# Fitting an antibody to a PaaI family thioesterase

The antibody covers a patch of a bacterial PaaI family thioesterase that runs from the N-terminal segment, across a strand, to a hydrophobic helix face and the loop beyond it. A structure prediction model supplies every structure and every verdict on binding here; nothing is measured at the bench.

Target: MPFTKRLGVQVLEHGRDVVTSRLAWDESLCTVGGVMHGGVLMSLADATAAVCAFLNLPDGAKGTTTIESKTNFLRAVRQGYATATSRPLHAGRTVIVVETEVRDDAGKLAAKVTQTQAVLS

Starting antibody Fv: VH: QVQLQESGAGLVKPSETLSLTCGVAGGSINTPLWSWIRQPPGKGLEWIGEILAKGYKKYNPSLKSRVTISVDTSKSQFSLKLSSVTAADTAVYYCARNALLSLEAFHMAYWGQGTLVTVSS VL: DIQMTQSPSILSASVGDRVTITCRASQSIDYLLAWYQQKPGKAPTLVIYDADSLLSGVPSRFSGTESGTEFTLTISSLQPDDFATYYCQQNYDSSLTFGQGTKLEIK

Modelled complex:
Amino acid sequence: MPFTKRLGVQVLEHGRDVVTSRLAWDESLCTVGGVMHGGVLMSLADATAAVCAFLNLPDGAKGTTTIESKTNFLRAVRQGYATATSRPLHAGRTVIVVETEVRDDAGKLAAKVTQTQAVLS
Amino acid sequence: QVQLQESGAGLVKPSETLSLTCGVAGGSINTPLWSWIRQPPGKGLEWIGEILAKGYKKYNPSLKSRVTISVDTSKSQFSLKLSSVTAADTAVYYCARNALLSLEAFHMAYWGQGTLVTVSS
Amino acid sequence: DIQMTQSPSILSASVGDRVTITCRASQSIDYLLAWYQQKPGKAPTLVIYDADSLLSGVPSRFSGTESGTEFTLTISSLQPDDFATYYCQQNYDSSLTFGQGTKLEIK
């Protein structure tokens, strides 16, 4: 079973300019104390951004691979959904950079992720 | 709702080029992954290839040397050319729009009606 | 290429029957298998994606399961609308392949 399916990730929107997905808070996805695990937010952002990068592949490319991902955790998620929104920051012939914002149901920024994808030719 | 309509010549002579166009209505051609599939009469389905509106394209290895798929964004169309046809290329040709139903893969969720192309002397 | 082998090639059944159609992959494809239904003269329609996920609007009598390289489509109580040809399709490899099809006919 793929990891994002195991987590219960839902796709809300997909396009060249934006990809949006979310997952529900669940006690099995939390640290001690009921906060959604930072690794879960990272996984949501990683998968969402990978699709965003794919949709921005240049002509002749075969795919992408992640070479770097940096996450700043800004706010806990304690209930509801974590929603990831990925947008391309740069889409070149060899490098695609994607920025992802993870927000709670109140629209508050819980995490900000920047990923660099190498373009495979 | 996205609607797809195949068009092109229904009869093609051996050794010539089969040429089809898929018109896309009710959605943006710039966003999803677009596919061509064929079905010889009374037989199964064969994937021909796929294309993003910009950049990425992929062809069935068995057809790769004869296939060109392209997108005309100004006309909201994508096209198939298959060169050097023989009777074995007689089939119903379908265009399809892929959708991202999970973060795992794109799936051919929307199909055109199909158009029969006969290769005959 | 990943070969997808369906069985049986033809299945005769009556309304109300429980039917199963099997698709076997020549190698591991994880959960990246779809099931399509095709009625005569019509385009295929997606029924199940990712081995066991029903497309929205598909009746709950349809289900999919996976065990290793073997995938099964089940219709729990066959309805008249379900007589069609069914195709499995892997999308694990970038060179997508379909099974040869299973024709489900009225007995």
């Amino acid at each position: 079973m793929p990891f994002t399916k195991r987590l219960g990730v839902q796709v809300l929107e997909h396009g060249r300019d934006v990809v949006t997905s979310r997952l529900a808070w669940d006690e099995s996805l939390c640290t001690v104390g009921g906060v959604m695990h930072g690794g879960v937010l990272m996984s949501l952002a990683d998968a969402t951004a990978a699709v965003c990068a794919f949709l921005n592949l240049p002509d002749g490319a075969k795919g992408t691979t992640t070479i770097e991902s940096k996450t700043n955790f800004l706010r806990a998620v304690r209930q509801g959904y974590a929603t990831a929104t990925s947008r391309p920051l740069h889409a070149g012939r060899t490098v695609i950079v994607v920025e992802t914002e993870v927000r709670d149901d109140a629209g508050k920024l819980a995490a900000k992720v920047t990923q660099t994808q190498a373009v495979l030719s | 709702q996205v609607q797809l309509q195949e068009s092109g010549a229904g009869l093609v002579k051996p050794s010539e080029t089969l040429s089809l166009t898929c018109g896309v209505a009710g959605g943006s051609i710039n966003t999803p992954l677009w596919s061509w599939i064929r079905q010889p009469p009374g037989k199964g389905l064969e994937w021909i290839g796929e294309i993003l509106a910009k950049g990425y394209k992929k062809y069935n290895p068995s057809l790769k040397s004869r296939v060109t798929i392209s997108v005309d964004t100004s006309k909201s169309q994508f096209s198939l050319k298959l060169s050097s046809v023989t009777a074995a290329d007689t089939a119903v040709y379908y265009c399809a729009r892929n959708a991202l139903l999970s973060l795992e893969a794109f799936h051919m969720a929307y199909w055109g009606q199909g158009t029969l192309v006969t290769v005959s002397s | 290429d990943i070969q997808m082998t369906q069985s049986p090639s033809i299945l005769s059944a009556s309304v109300g029957d429980r039917v199963t159609i099997t698709c076997r992959a020549s190698q591991s494809i994880d959960y990246l298998l779809a099931w399509y239904q095709q009625k005569p003269g019509k385009a295929p329609t997606l029924v199940i994606y990712d081995a066991d996920s029903l497309l929205s609007g598909v009746p709950s009598r349809f289900s999919g399961t996976e065990s290793g390289t073997e995938f099964t489509l089940t219709i729990s109580s066959l309805q008249p609308d379900d007589f069609a040809t069914y195709y499995c399709q892997q999308n694990y490899d970038s060179s997508l392949t379909f099974g040869q099809g299973t024709k489900l006919e009225i007995k």

Numbering is sequential along each chain, not by an antibody scheme. Each mutant is built on and compared with the working design, the best so far, and its swaps carry forward only where stated.

## The target's N-terminus and hydrophobic face

Problem: What does light-chain Y31V do in CDR-L1?

Solution: It is predicted to be tolerated. Tyrosine rests against target M1 and P2, whereas valine reaches only P2. Light-chain D30 also settles against that proline, which may help offset the missing ring.

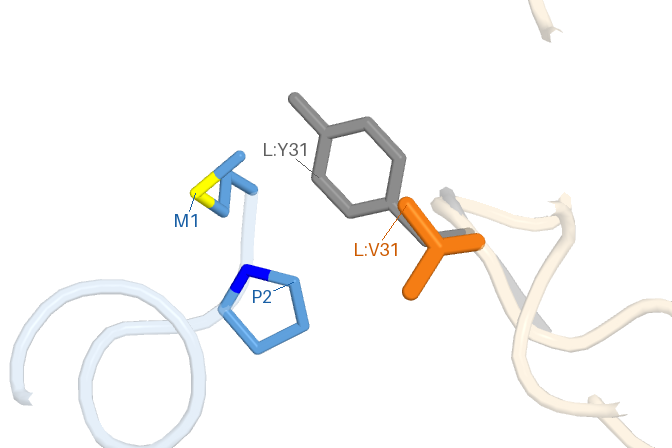
Light-chain Y31V beside target M1 and P2, with the old side chain gray, the new one orange and the target's residues blue. These views use one predicted model apiece and draw its polar contacts as dashes; the text goes by what most predictions agree on, which may be fewer bonds.

Problem: How does heavy-chain L100Y fare in CDR-H3?

Solution: Predicted affinity decreases sharply. Leucine nestles among target V11, H14 and V51, where strand meets helix. The mutant cannot be placed reliably, so its contacts are unknown, but a long, polar-tipped ring probably overfills this site.

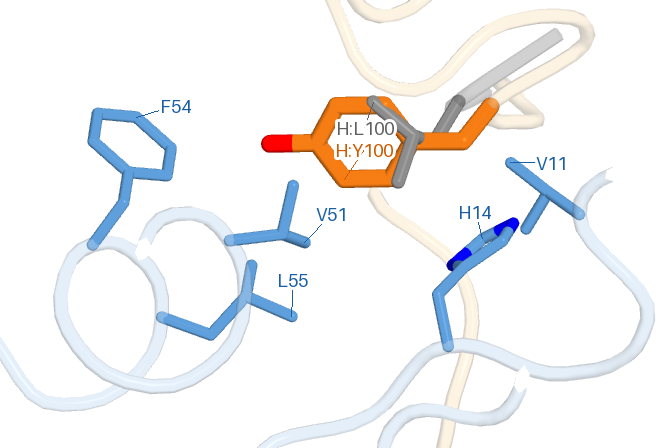
Heavy-chain L100Y with target V11, H14, V51, F54 and L55.

## Heavy-chain CDR-H2 and CDR-H3

Problem: What follows from heavy-chain Y56S in CDR-H2?

Solution: Predicted affinity holds about steady. Tyrosine lies against target F54 and L57, while serine only grazes the target loop at L57, P58, D59 and A61. A new backbone hydrogen bond from heavy-chain L100 to target H14 may compensate.

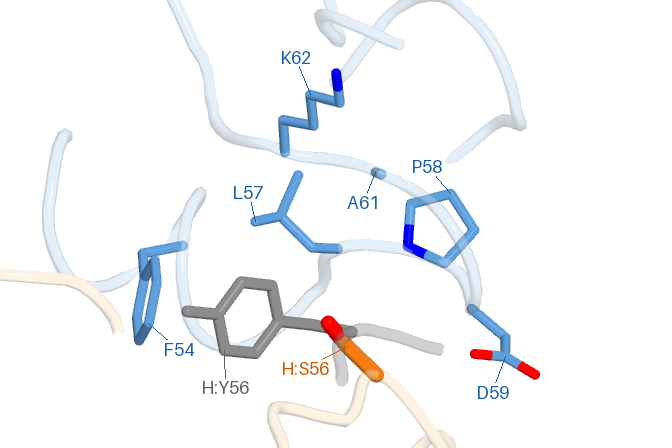
Heavy-chain Y56S with target F54, L57, P58, D59 and A61.

Problem: How does heavy-chain S102T/E104S in CDR-H3 compare?

Solution: It underperforms in silico. In the working design, heavy-chain S102 skims target V11, and heavy-chain E104 leans on target P2 and hydrogen-bonds to target T4. A short serine may fail to reach those two partners, but the modelled complex is uncertain and this mutant cannot separate the swaps.

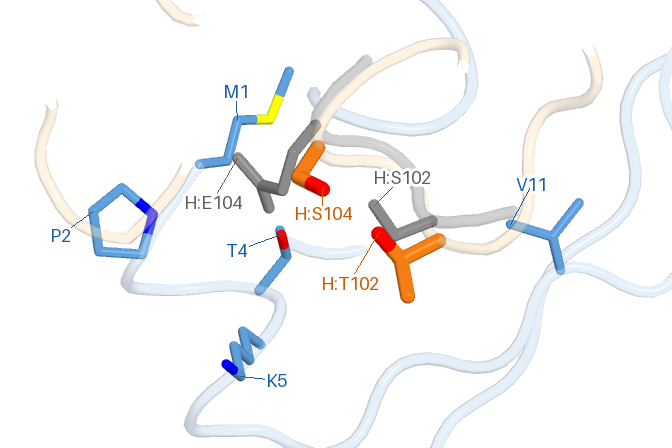
Heavy-chain S102T/E104S with target P2, T4 and V11.

Problem: What happens with heavy-chain G55V in CDR-H2?

Solution: It is predicted to be severely damaging. Glycine just brushes target L57, P58 and D59, and no dependable arrangement emerges with valine. The turn may need a backbone shape that glycine adopts easily, or lack room for a branched side chain.

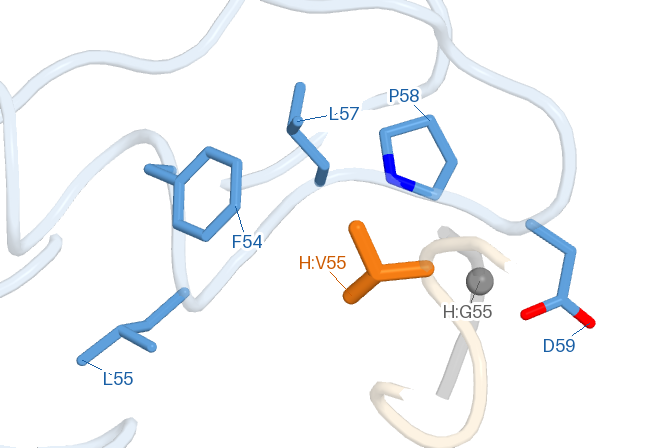
Heavy-chain G55V with target L57, P58 and D59.

Problem: What is the effect of heavy-chain A99V in CDR-H3?

Solution: Predicted affinity increases, and this mutant becomes the working design. Both side chains make only glancing contact with target H14. The gains lie elsewhere: heavy-chain P32 meets target H14, heavy-chain Y56 forms a backbone-to-backbone hydrogen bond with target L57, and heavy-chain K57 makes a salt bridge with target D59. Valine's extra bulk may help position the neighbouring loops.

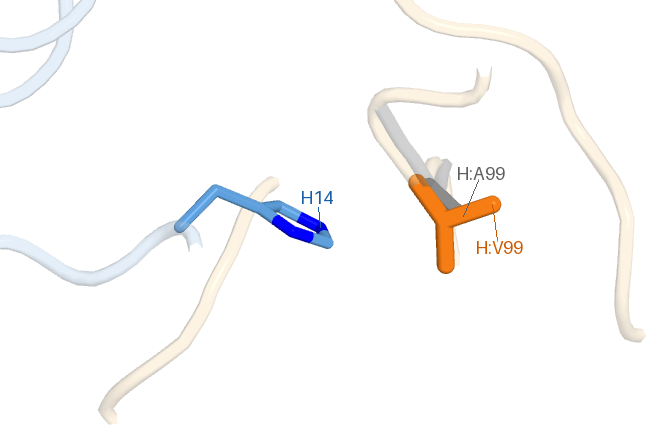
Heavy-chain A99V with target H14.

## The end of the target helix

Problem: How does heavy-chain Y56I fare in CDR-H2?

Solution: It is predicted to impair binding. Isoleucine still touches target F54 and L57 and adds A61, but the backbone bond to L57 disappears, as does heavy-chain packing by T31, P32 and K54 along target H14 to R16. Since serine is tolerated in the earlier background, a shifted fit seems a likelier cause than ring loss alone.

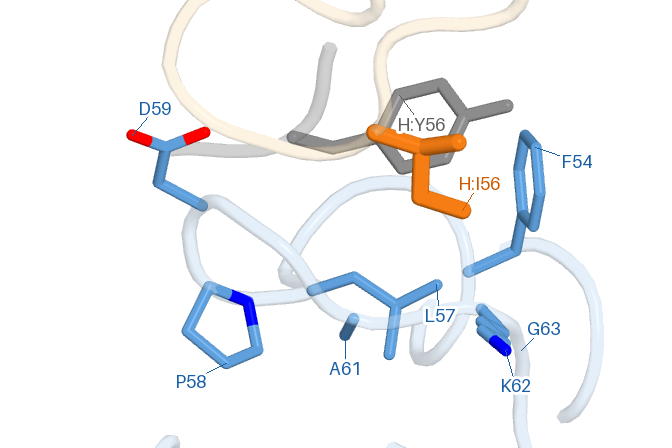
Heavy-chain Y56I with target F54, L57 and A61.

Problem: What does heavy-chain L52V do in CDR-H2?

Solution: It performs about the same in silico. The shorter valine preserves leucine's hydrophobic contact with target L55 and also meets target R16, which gains a hydrogen bond from the heavy-chain A53 backbone. Either aliphatic side chain appears to fit.

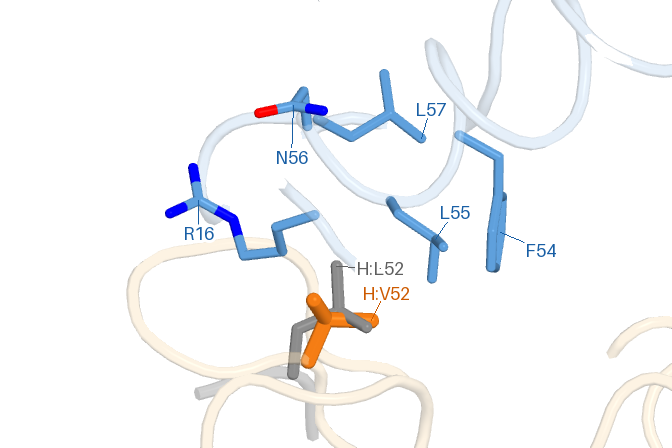
Heavy-chain L52V with target R16, F54 and L55.

Problem: What comes of F106W/Y31R, in heavy-chain CDR-H3 and light-chain CDR-L1 respectively?

Solution: Predicted affinity decreases. Tryptophan retains phenylalanine's contacts with target F54 and L55 and adds H14. Arginine covers target M1 as well as tyrosine's partner P2, but brings a positive charge near target K5. Heavy-chain Y56 also loses its backbone bond to target L57. Repulsion or added bulk could be responsible, and neither swap is isolated.

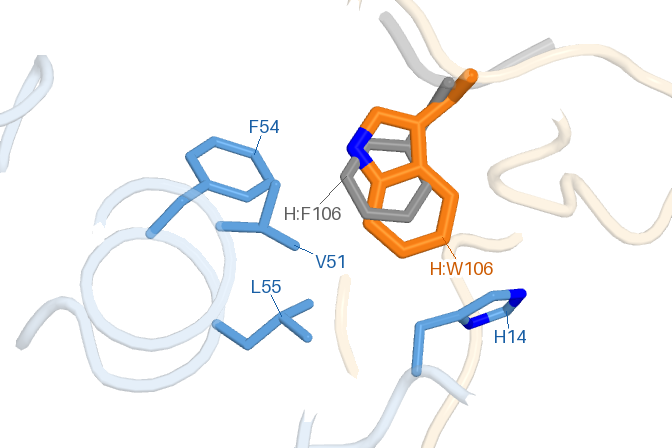
Heavy-chain F106W with target H14, V51, F54 and L55.

Problem: How does heavy-chain Y56L/V99S, spanning CDR-H2 and CDR-H3, compare?

Solution: It underperforms by a wide margin in silico. Leucine holds on to target F54 but gives up both the packing and the backbone bond with target L57. Serine, like valine, scarcely reaches target H14. The salt bridge from heavy-chain K57 to target D59 also breaks, suggesting a looser hold on the target loop, to which either swap could contribute.

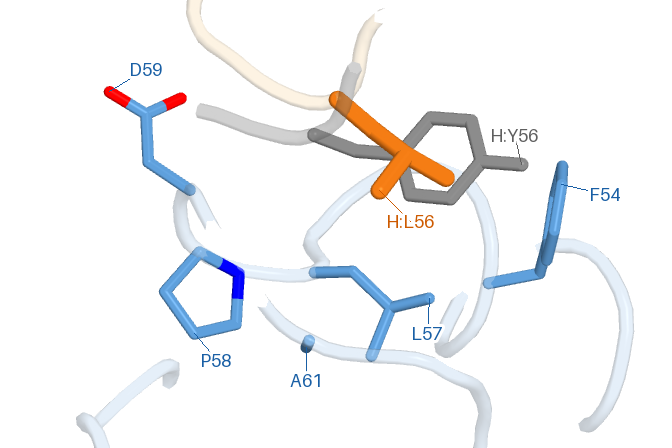
Heavy-chain Y56L with target F54, L57 and D59.

Problem: What follows from heavy-chain L52F in CDR-H2?

Solution: It is predicted to be damaging. Phenylalanine touches target F54 in addition to leucine's partner L55, while heavy-chain Y56 loses target F54 and its backbone bond to target L57. Given that valine is tolerated, the larger ring plausibly crowds its neighbour.

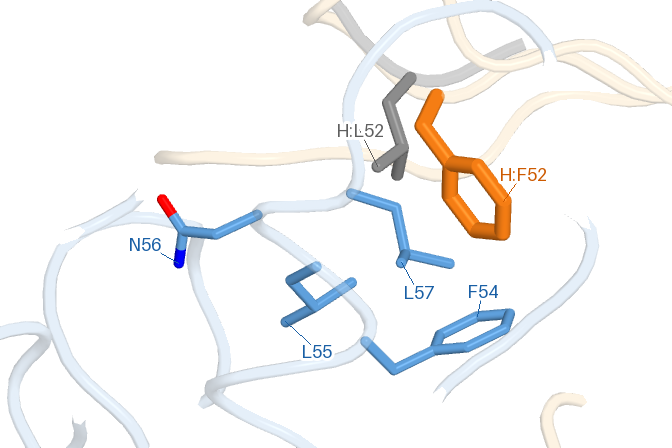
Heavy-chain L52F with target F54, L55 and L57.

Problem: What happens with heavy-chain K54T in CDR-H2?

Solution: The swap is predicted to improve binding and joins the working design. Lysine lies against target R16, pairing like charges. Neutral threonine keeps that contact, adds target N56 and hydrogen-bonds to the backbone of target L57, although heavy-chain Y56 loses its own bond there. Relief of repulsion and a well-placed polar group probably both help.

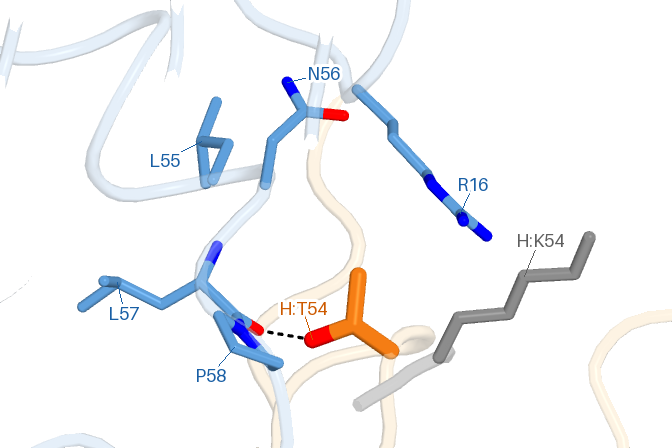
Heavy-chain K54T with target R16, N56 and L57.

## The CDR-H3 tip and the light-chain edge

Problem: What does heavy-chain S102M do in CDR-H3?

Solution: Predicted affinity decreases steeply. Serine makes only faint contact with target V11, and the methionine mutant yields no trustworthy placement. A long side chain may collide with the nearby target helix: sparse contact need not mean spare room.

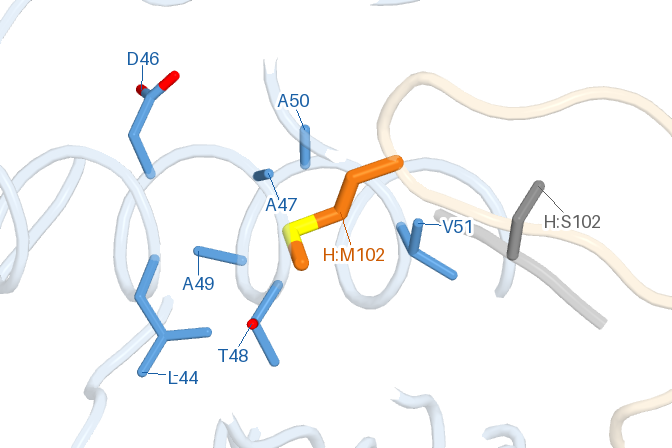
Heavy-chain S102M overlaid on the working design's pose, with target L44, A47, T48 and V51.

Problem: How does heavy-chain E104S fare alone in CDR-H3?

Solution: It underperforms in silico. Glutamate's packing with target P2 and hydrogen bond to T4 give way to a light touch on target M1 and T4. Hydrogen bonds from light-chain D30 and S53 to target M1 and K5 vanish too. Serine seems too short to secure this segment, which may also partly explain heavy-chain S102T/E104S.

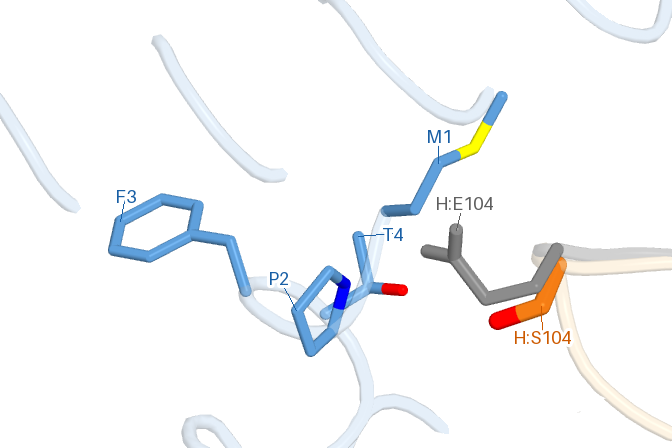
Heavy-chain E104S with target M1, P2, F3 and T4.

Problem: What is the effect of light-chain D30Y in CDR-L1?

Solution: It is predicted to impair binding. Aspartate hydrogen-bonds to the target M1 backbone and sits against target P2, whereas tyrosine finds no lasting partner. Heavy-chain L103 and E104 and light-chain S53 also lose contacts with this segment. A compact hydrogen-bond acceptor apparently suits this edge better than a large ring.

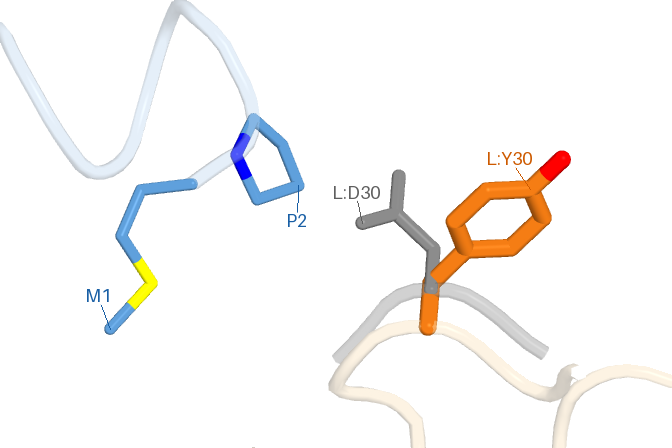
Light-chain D30Y with target M1 and P2.

## Heavy-chain CDR-H1 and the target strand

Problem: How does heavy-chain T31D/P32S in CDR-H1 compare?

Solution: The pair is predicted to be advantageous and is carried forward. Beforehand, threonine only skirts target H14 and proline has no stable contact. Now the aspartate's backbone hydrogen-bonds to target H14, the residue fits against target G15, and serine grazes target H14. Heavy-chain N30 gains packing and a backbone-to-backbone bond with target R16, and heavy-chain L33 meets target F54, though light-chain D30 releases target M1 and P2. The loop seems to settle along the strand, but neither swap can be credited alone.

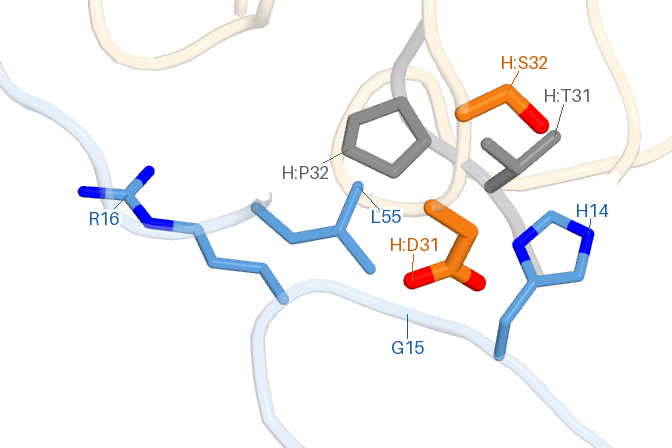
Heavy-chain T31D/P32S with target H14, G15 and R16.

Problem: What comes of heavy-chain N30D in CDR-H1?

Solution: Predicted affinity is essentially unchanged, so asparagine stays. Both residues lie against target R16 and share a backbone bond with it. Aspartate trades a further hydrogen bond for a salt bridge, whose benefit may be cancelled by the cost of stripping water from the charges.

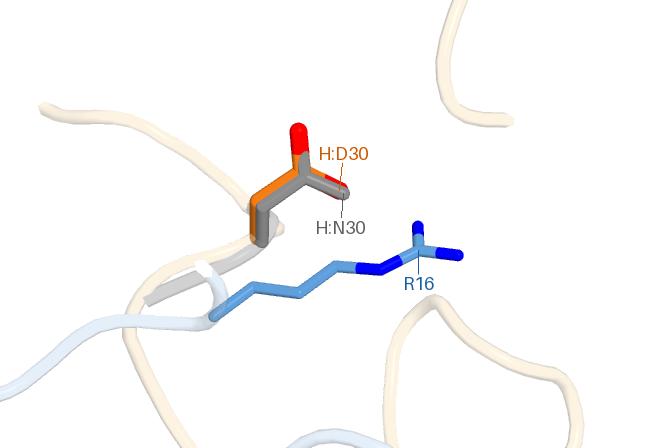
Heavy-chain N30D with target R16.

## The whole interface

The best design overall carries heavy-chain T31D/P32S/K54T/A99V and far outperforms the start in silico, with a confidently modelled interface.

Final antibody Fv: VH: QVQLQESGAGLVKPSETLSLTCGVAGGSINDSLWSWIRQPPGKGLEWIGEILATGYKKYNPSLKSRVTISVDTSKSQFSLKLSSVTAADTAVYYCARNVLLSLEAFHMAYWGQGTLVTVSS VL: DIQMTQSPSILSASVGDRVTITCRASQSIDYLLAWYQQKPGKAPTLVIYDADSLLSGVPSRFSGTESGTEFTLTISSLQPDDFATYYCQQNYDSSLTFGQGTKLEIK

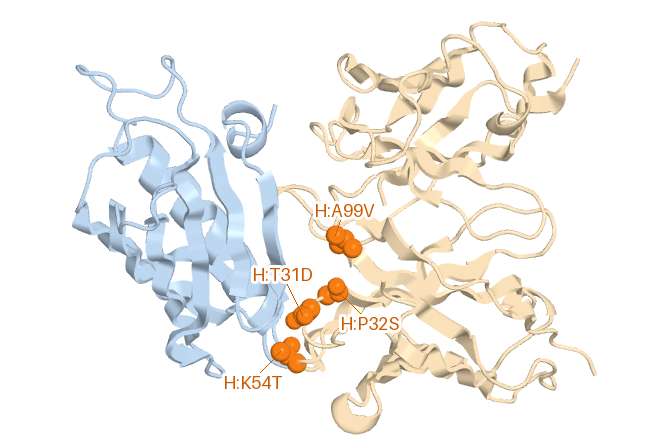
The final complex, with the target pale blue, the binder pale orange and side chains that differ from the start as orange spheres.

The predictions favor a snug hydrophobic center. Heavy-chain L100 and L103 cover the patch around target V9, V11, A47 and V51, while heavy-chain L33, L52, Y56 and F106 surround target F54 and L55. On the heavy chain, position 52 accepts leucine or valine, and valine is preferred to alanine at 99. Heavy-chain position 56 follows no simple size rule: serine matches tyrosine in one background, while isoleucine falls short in another.

Around that center, the predictions favor polar groups with suitable reach. On the heavy chain, these are asparagine or aspartate at 30 and the D31/S32 pair along target H14 to R16, neutral T54 beside target R16, K57 opposite target D59, and E104 at target T4. On the light chain, D52 and S53 engage target K5, and position 31 accepts tyrosine or valine against target P2.

The predictions argue against added bulk at heavy-chain 52, 55, 100 and 102, shortening heavy-chain E104 to serine, and a large ring at light-chain 30. They also disfavor positive charge beside target R16 and, less certainly, beside target K5.